This tutorial's target is the YCII-related domain-containing protein from the Terrabacteria group.

Target sequence: MQFDRFTITLLVLRPDAPELDEAAADALQDAHMAHLADLHEAGHLLAAGPLLGDPDRRFRGLSILNVDPERARALKEDDPAVRAGLYTIEAYPWIVPGGAMAFSPARFPRSMADARSVSSTDGREE

Starting binder, a nanobody numbered straight along its chain: QVQLVESGGGLVQTGGSLRLSCAASGRTGSIFTVGWFRQAPGKEREFVSSIVMVAGTTFYANSVKGRFTISRDNAKNTVYLQMNSLKAEDTAVYYCAARTRPLDDYDKPSSYRYWGQGTQVTVSS

Predicted starting complex, target first:
Amino acid sequence: MQFDRFTITLLVLRPDAPELDEAAADALQDAHMAHLADLHEAGHLLAAGPLLGDPDRRFRGLSILNVDPERARALKEDDPAVRAGLYTIEAYPWIVPGGAMAFSPARFPRSMADARSVSSTDGREE
Amino acid sequence: QVQLVESGGGLVQTGGSLRLSCAASGRTGSIFTVGWFRQAPGKEREFVSSIVMVAGTTFYANSVKGRFTISRDNAKNTVYLQMNSLKAEDTAVYYCAARTRPLDDYDKPSSYRYWGQGTQVTVSS
């Protein structure tokens, strides 16, 4: 049996994450979404979204990439939300049976306003 | 702008039930999560329950698990809180709130951008 290899990254909330006012938080949200969309357009990021239900409320987002964990971490460390000190990145190899995963080529939204125009995929972000 | 209007509060005896509604209007497509918070006199607002509107995922404070059920009707932009087996300590003003940023905390009042005016729930023994 052949396996396909991916990388899963997690956004992990820092204990010392800054408190942001509403305008700064909105701007950072949009910048974060644009960064994910850039990685998707470049062919590196296959899927991304908020991670729900962590009882410790530390794990906030999950992404699936088609590059190795070291490369994935480097790409995700450029995320504006990471650079602003909200999150750190964890990256792990993920293997599945060959051909078991297919990912939509649909574009990622670049902001919350853009997410409304993409309707079927809005609200996906890390 | 999003507006939230709560209804369904009232006076009920211990062991009774109430159903709260939260009707959302305005730019409702921006809402990621609707939450219920409550505030008893002299206390801070505390998290009760929340629902992620697109996914239907629910969260509950430990004090209400098994007694309260949150649900949504996306066609009506309305969220419901079914409160069963009510206790005196459930007496409070109940607030509906909306969170727009998916990565914010689901159980902190500071993560919620829009708030309703509140509806009083009084549980008499």

The structures and the binding outcomes in this document are all computational predictions; none has been measured in a laboratory.

Trial 1 makes three edits to the starting design, the first incumbent: V to Y at position 52 in CDR2, and R to W at 101 and Y to V at 106, both in CDR3. The triple variant's affinity for the target is estimated to be lower than the incumbent's, so the start stays. In it, V52 touches the target's L52, R101 forms a salt bridge with D26, and Y106 hydrogen-bonds to R57. The variant's own contacts can't be modelled reliably. One likely factor is that tryptophan has no charge to offer D26.

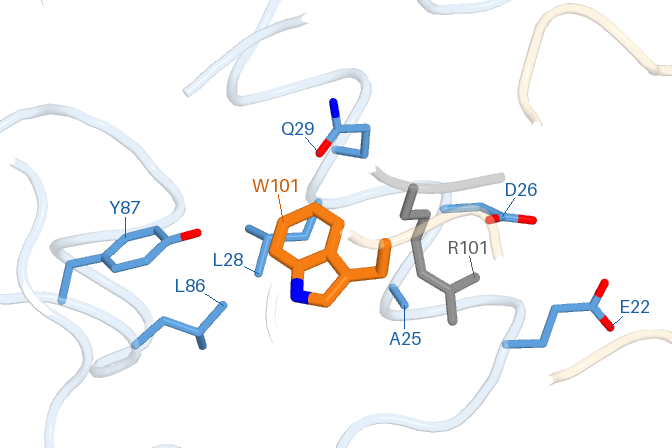
R to W at position 101, with the old side chain gray, the new one orange and target residues including D26 and Q29 blue. Dashes in these pictures mark polar contacts in a single prediction; the text counts only contacts that most of the models share.

Trial 2 edits G to S at 29 in CDR1, and P to F at 102, D to N at 105 and Y to F at 106 in CDR3. Relative to the incumbent, this set is predicted to bind better, and it becomes the new incumbent. P102 touches only P50, whereas F102 reaches Q29, M33, P50 and M112, and its backbone hydrogen-bonds to Q29. N105 gives up a salt bridge with R60, F106 loses a hydrogen bond to R57 but still touches R57 and adds R60, and S29 touches nothing. The larger nonpolar surface at 102 plausibly helps, but the edits came together and the whole pose moves.

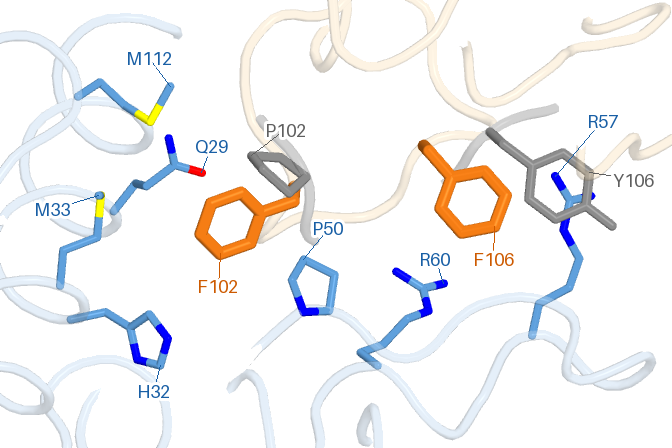
P to F at position 102 and Y to F at position 106, near target residues M33, P50, R57 and M112.

Trial 3 is a single edit in CDR3, L to Y at 103. Affinity for the target, with the incumbent as reference, is predicted to decrease, and the edit is dropped. L103 sits against Q29, H32, A81 and Y87. Y103 gains L11, P50 and R60 and a hydrogen bond to H32, but the pose shifts, F59 loses its contact with R57, and F106 loses R60. Those losses may outweigh the gains.

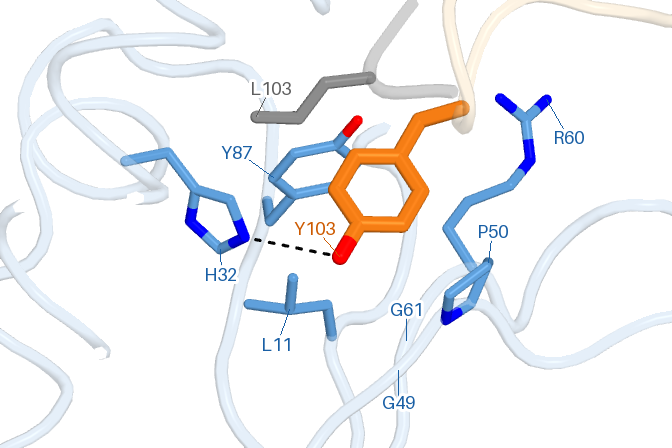
L to Y at position 103, near target residues L11, H32, P50, R60 and Y87.

Trial 4 combines F to N at 32 in CDR1, F to T at 59 in CDR2 and R to K at 113 in CDR3. Grafting these onto the incumbent is predicted to loosen its grip on the target severely, so the incumbent stands. F59 touches R57, and R113 forms salt bridges with E22 and D26; F32 has no lasting contact. No dependable pose emerges for the variant. Lysine keeps the positive charge, so losing aromatic surface at 59 is a likelier factor than charge.

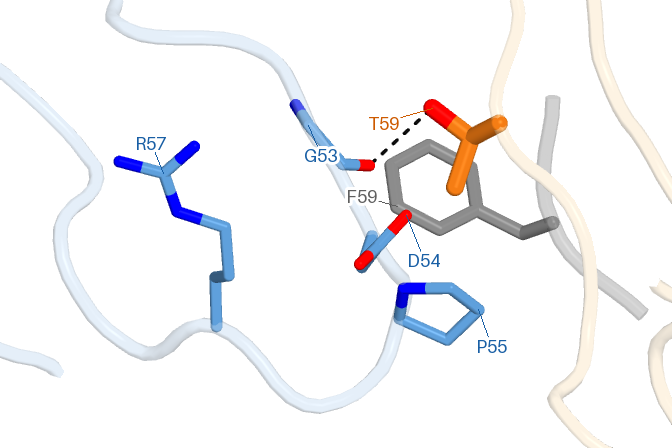
F to T at position 59, near target residues G53, D54, P55 and R57.

Trial 5 edits T to L at 57 in CDR2, and R to T at 99 and F to L at 102 in CDR3. Affinity annotation for the set: a large predicted decline from the incumbent, which is kept. T57 only grazes L52 and G53, and R99 touches nothing. F102 is the substantial contact, against Q29, M33, P50 and M112. Leucine is nonpolar too but lacks the ring, which may matter here; the variant's placement is too uncertain to check.

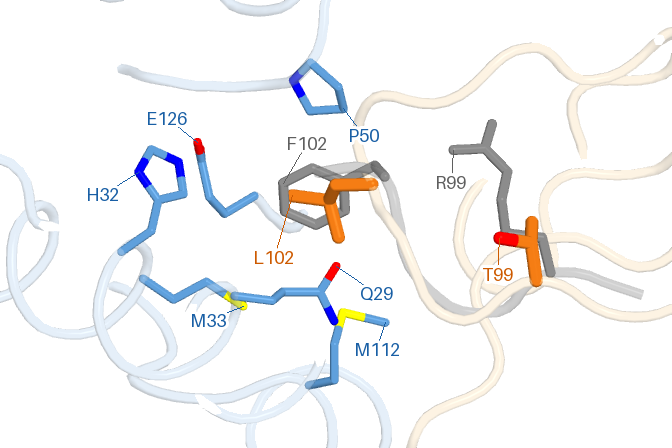
F to L at position 102 and R to T at position 99, near target residues Q29, M33, P50 and M112.

Trial 6 edits T to S at 57, F to I at 102 and D to G at 104, the last also in CDR3. The variant's affinity is estimated to be far lower than the incumbent's, and nothing carries forward. D104 contributes a backbone hydrogen bond to R60, while F102 holds the contacts just described. Isoleucine, like leucine, is greasy but not aromatic, so a missing ring is again a reasonable suspect, though not an isolated one. The new interface is unresolved.

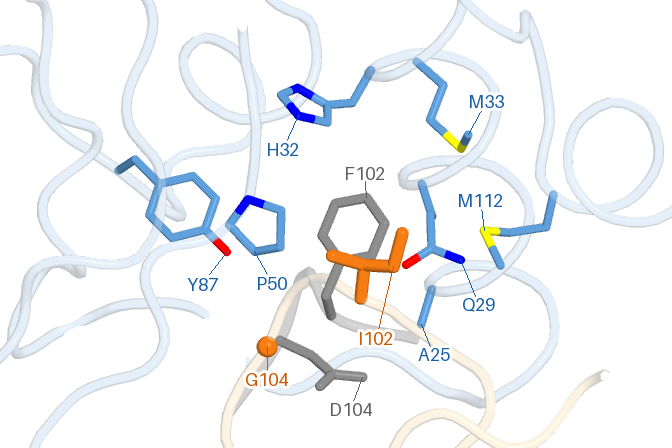
F to I at position 102 and D to G at position 104, near target residues Q29, M33, P50 and M112.

Trial 7 edits S to R at 30 in CDR1, and R to L at 101 and L to Y at 103 in CDR3. Relative to the incumbent, the trio is predicted to bind far better, and it becomes the new incumbent. R30 forms a salt bridge with D26, where S30 merely grazed R116. L101 keeps A25 and Q29 but gives up R101's own salt bridge with D26. Y103 again reaches L11, P50 and R60 and hydrogen-bonds to H32. One reading is that R30 takes over the charge pairing, freeing 101 to be nonpolar. Y103 was predicted to do worse alone in trial 3, so it can't take the credit by itself.

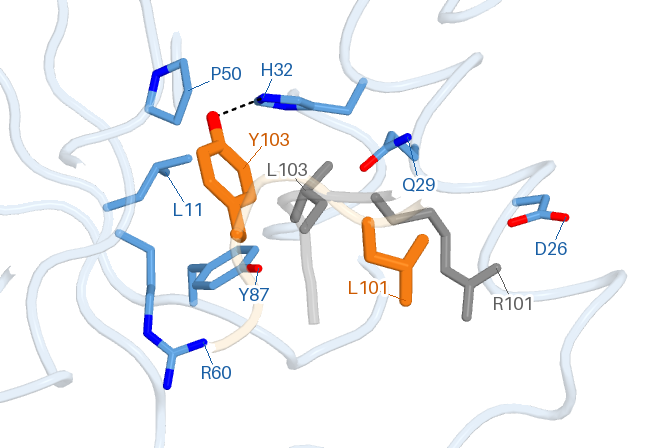
L to Y at position 103 and R to L at position 101, near target residues D26, Q29, H32, P50 and R60.

Trial 8 edits Y to R at 103, D to S at 104 and F to P at 106. Affinity, measured against the incumbent, is predicted to fall sharply, and the edits are discarded. Y103 lies among L11, H32, P50, R60, G61 and Y87; D104 grazes R60 and F106 touches G53. An arginine at 103 would put positive charge beside the target's R60, a probable source of repulsion. The model gives no trustworthy new pose.

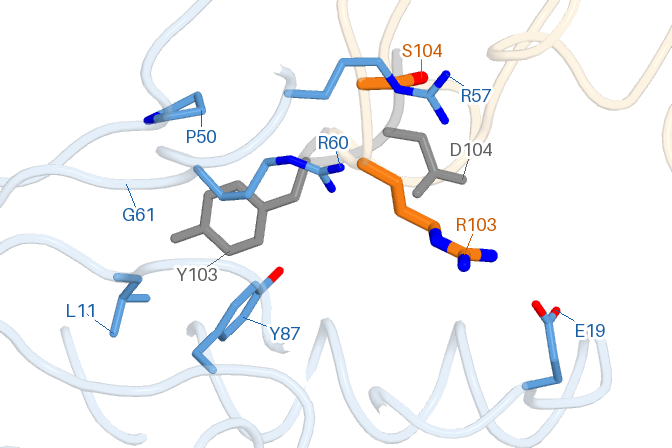
Y to R at position 103 and D to S at position 104, near target residues L11, P50, R57, R60 and Y87.

Trial 9 changes one CDR3 residue, T to Y at 100. Grafting it onto the incumbent is predicted to loosen the grip greatly, so the incumbent remains. T100 hydrogen-bonds to D26 and, through its backbone, to Q29. Tyrosine is much bulkier and may not fit in that space, but its actual placement is unclear.

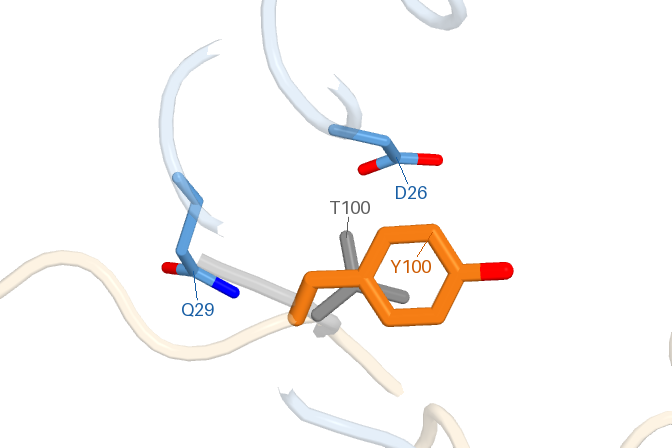
T to Y at position 100, the variant laid onto the earlier design's pose, near target residues D26 and Q29.

Trial 10 edits F to Y at 102, F to A at 106 and Y to F at 114, all in CDR3. Affinity annotation: a steep predicted decline from the incumbent, which stays. F102 touches Q29, H32, M33 and P50, F106 touches G53, and Y114 only skims E22. Tyrosine keeps the ring but adds a polar hydroxyl, perhaps unwelcome near M33 and P50. With no settled pose, the three edits can't be separated.

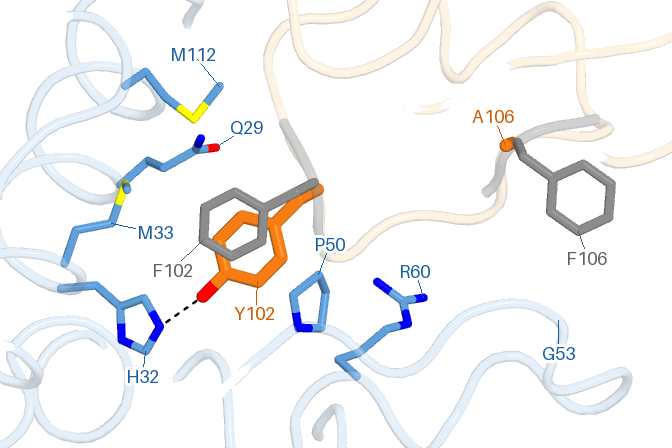
F to Y at position 102 and F to A at position 106, near target residues Q29, M33, P50 and G53.

Trial 11 tests R to Y at 30 alone. The variant's affinity is estimated to be far lower than the incumbent's, and R30 is retained. R30 makes the salt bridge with D26; tyrosine carries no positive charge to replace it, which probably explains much of the drop. Its new contacts remain unresolved.

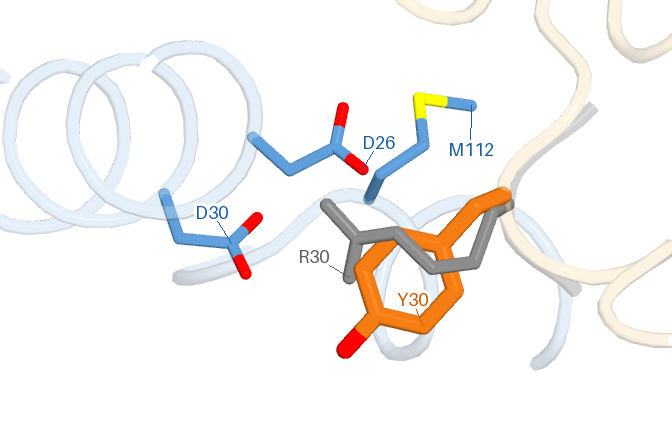
R to Y at position 30, near target residues D26, D30 and M112.

Trial 12 tests R to L at 99 alone. Relative to the incumbent, this edit is predicted to bind better, and it is carried forward. Neither R99 nor L99 has a lasting target contact, and F32 and T57 even lose theirs with L52. The contacts therefore don't explain the gain.

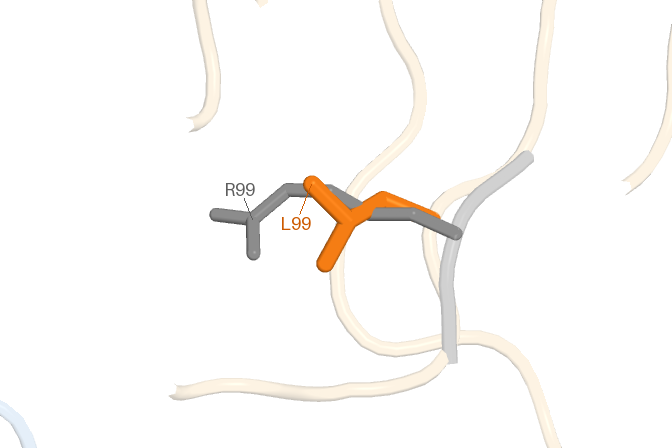
R to L at position 99, with no target residue close enough to be drawn.

Trial 13 edits I to F at 31 in CDR1, and T to L at 100, L to S at 101 and R to F at 113 in CDR3. Affinity is predicted to drop greatly from the incumbent's, and all four are dropped. The backbones of I31 and T100 hydrogen-bond to R116 and Q29 respectively, L101 touches A25 and Q29, and R113 pairs with E22 and D26. Phenylalanine at 113 cannot supply that charge, a likely contributor, though the pose is indefinite.

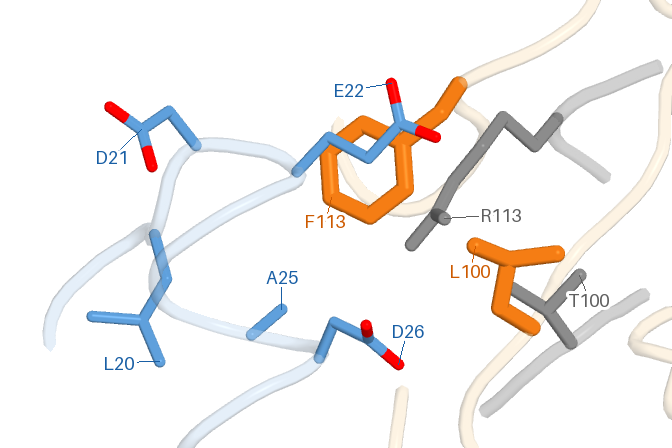
R to F at position 113 and T to L at position 100, near target residues E22, A25 and D26.

Trial 14 edits M to F at 53 in CDR2, and Y to E at 103, N to D at 105 and F to W at 106 in CDR3. Grafting the set onto the incumbent is predicted to weaken its hold greatly, so it goes no further. Here the new pose is readable: F53 touches R116 and D105 forms salt bridges with R57 and R60, but E103 loses every contact Y103 had. The loss of that aromatic surface may outweigh the added salt bridges.

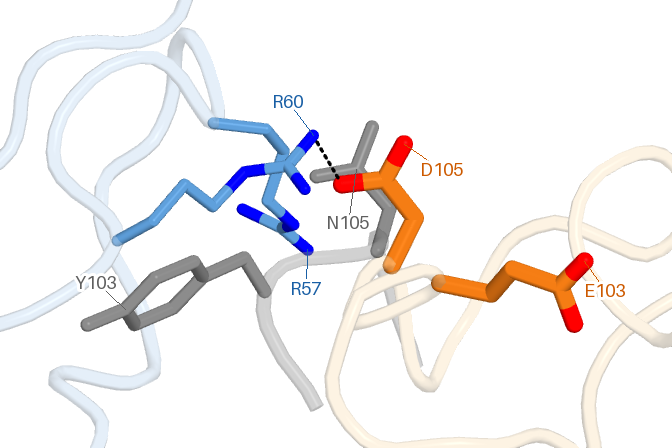
Y to E at position 103 and N to D at position 105, the old binder laid onto the new pose, near target residues R57 and R60.

Trial 15 edits T to V at 28 and F to L at 32 in CDR1, and V to Y at 54 in CDR2. Affinity annotation: a large predicted decline, leaving the incumbent in place. V28 loses a backbone hydrogen bond to R116, as does the unedited I31. Yet L32 still touches M112 and Y54 still touches R116, so the contacts only partly account for so large a drop.

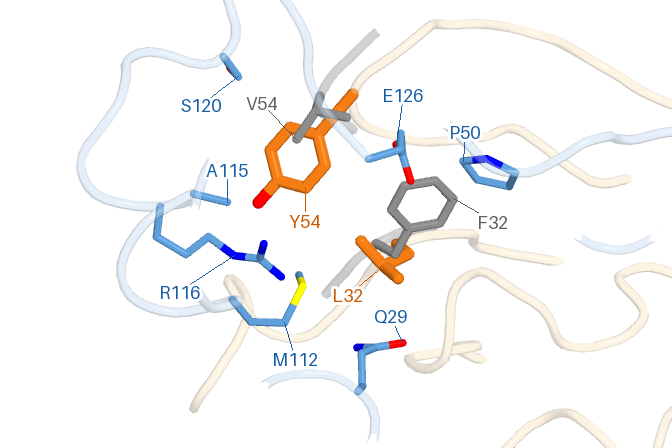
V to Y at position 54 and F to L at position 32, near target residues M112, A115 and R116.

Trial 16 edits L to R at 101, Y to L at 103 and D to N at 107, all in CDR3. The variant's affinity is estimated to be far below the incumbent's, which stays. The first two restore the starting residues. L103 would lack the hydroxyl that lets Y103 hydrogen-bond to H32, a possible factor; D107 has no lasting contact. The variant's pose is too vague to say more.

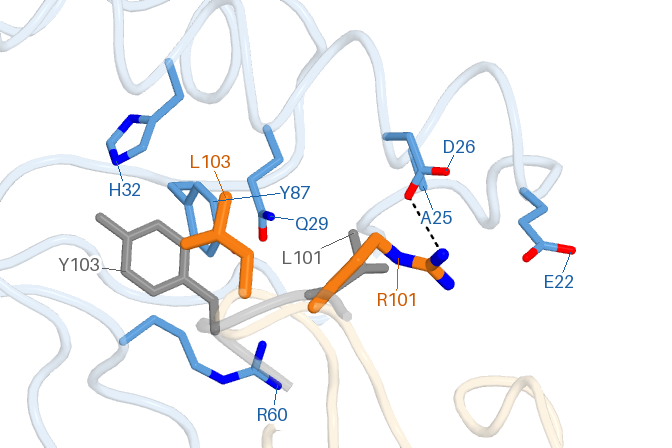
Y to L at position 103 and L to R at position 101, near target residues A25, D26, Q29, H32 and R60.

Trial 17 edits F to T at 32, F to Y at 102 and Y to E at 103. Relative to the incumbent, the combination is predicted to bind much worse, and it is set aside. F32 touches M112, F102 lies against M33, P50 and M112, and Y103 touches a run of residues that includes L11, P50 and Y87. All three edits reduce nonpolar character, a plausible shared weakness, but no reliable pose shows which matters most.

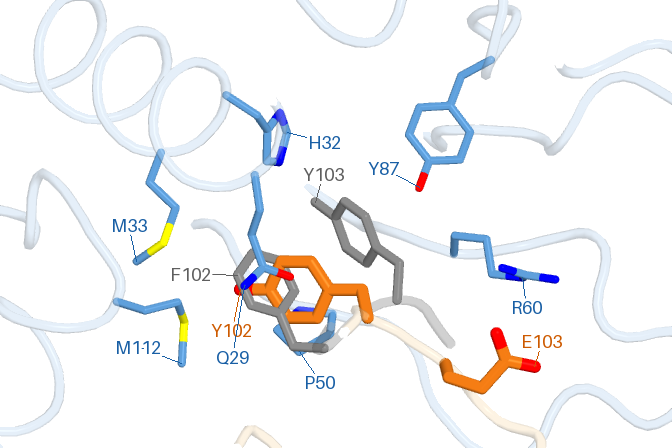
F to Y at position 102 and Y to E at position 103, near target residues H32, M33, P50, R60 and M112.

Trial 18 edits T to A at 33 and V to M at 34, both in CDR1, and F to V at 106 in CDR3. Affinity, with the incumbent as reference, is predicted to increase, and the set is carried forward. Positions 33 and 34 touch no target residue before or after, and V106 only grazes L52 and G53. Elsewhere, R30 switches its salt bridge from D26 to D30, F32 reaches L52, and N105's side chain hydrogen-bonds to the backbone of P55. These new contacts may help, but no single edit earns the credit.

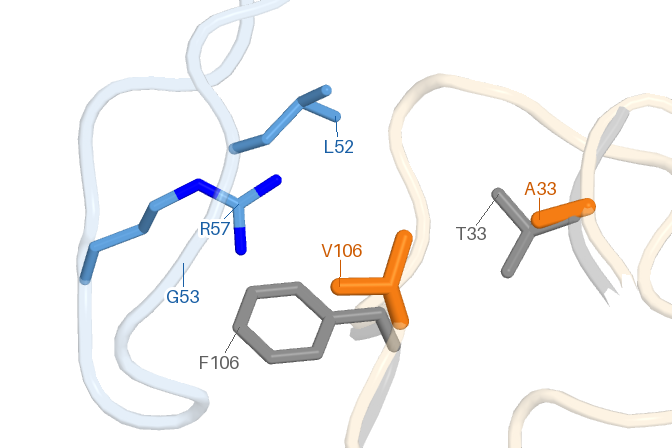
F to V at position 106 and T to A at position 33, near target residues L52, G53 and R57.

The design from trial 18 is the overall best, with a large predicted gain over the start: QVQLVESGGGLVQTGGSLRLSCAASGRTSRIFAMGWFRQAPGKEREFVSSIVMVAGTTFYANSVKGRFTISRDNAKNTVYLQMNSLKAEDTAVYYCAALTLFYDNVDKPSSYRYWGQGTQVTVSS

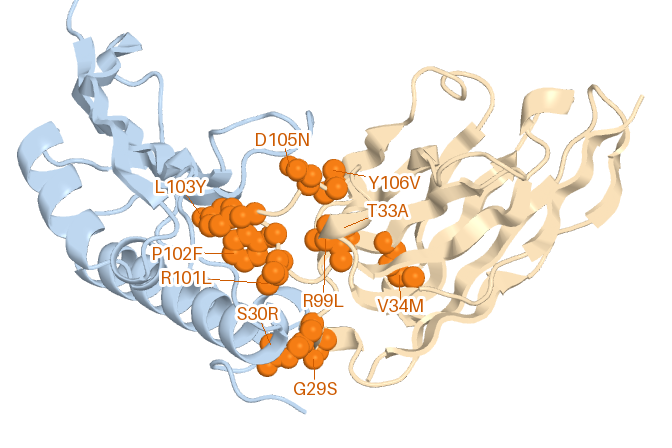
The whole final complex, target pale blue and binder pale orange, with side chains that differ from the start as orange spheres.

What this target wants, as far as the predictions favor anything, is a CDR3 that presents nonpolar and aromatic side chains, flanked by positive charge. At 102, phenylalanine is favored beside M33 and P50; leucine, isoleucine and tyrosine all appear only in losing sets. At 103, tyrosine serves the final design, touching L11, P50 and Y87 and hydrogen-bonding to H32. Its value seems to depend on context, since it was predicted to do worse alone before 30 and 101 changed; arginine, glutamate and leucine later fell in combinations. At 101, leucine suits A25 and Q29 in the final setting.

The acidic patch of E22, D26 and D30 favors arginine at 30, supported by a single-edit test, and probably at 113, where even lysine sat in a losing set. Threonine at 100 is best left alone, as tyrosine there was predicted to do badly by itself. F32 also looks worth keeping, though its replacements were never tested singly.

The predictions also advise against adding positive charge near R60, though only combined edits tested this, and against counting on a new salt bridge to make up for lost aromatic contact. Position 106 gives no simple rule: valine appears in both a losing and a winning set. Finally, leucine at 99 is favored without touching the target, a reminder that a contact list doesn't explain everything.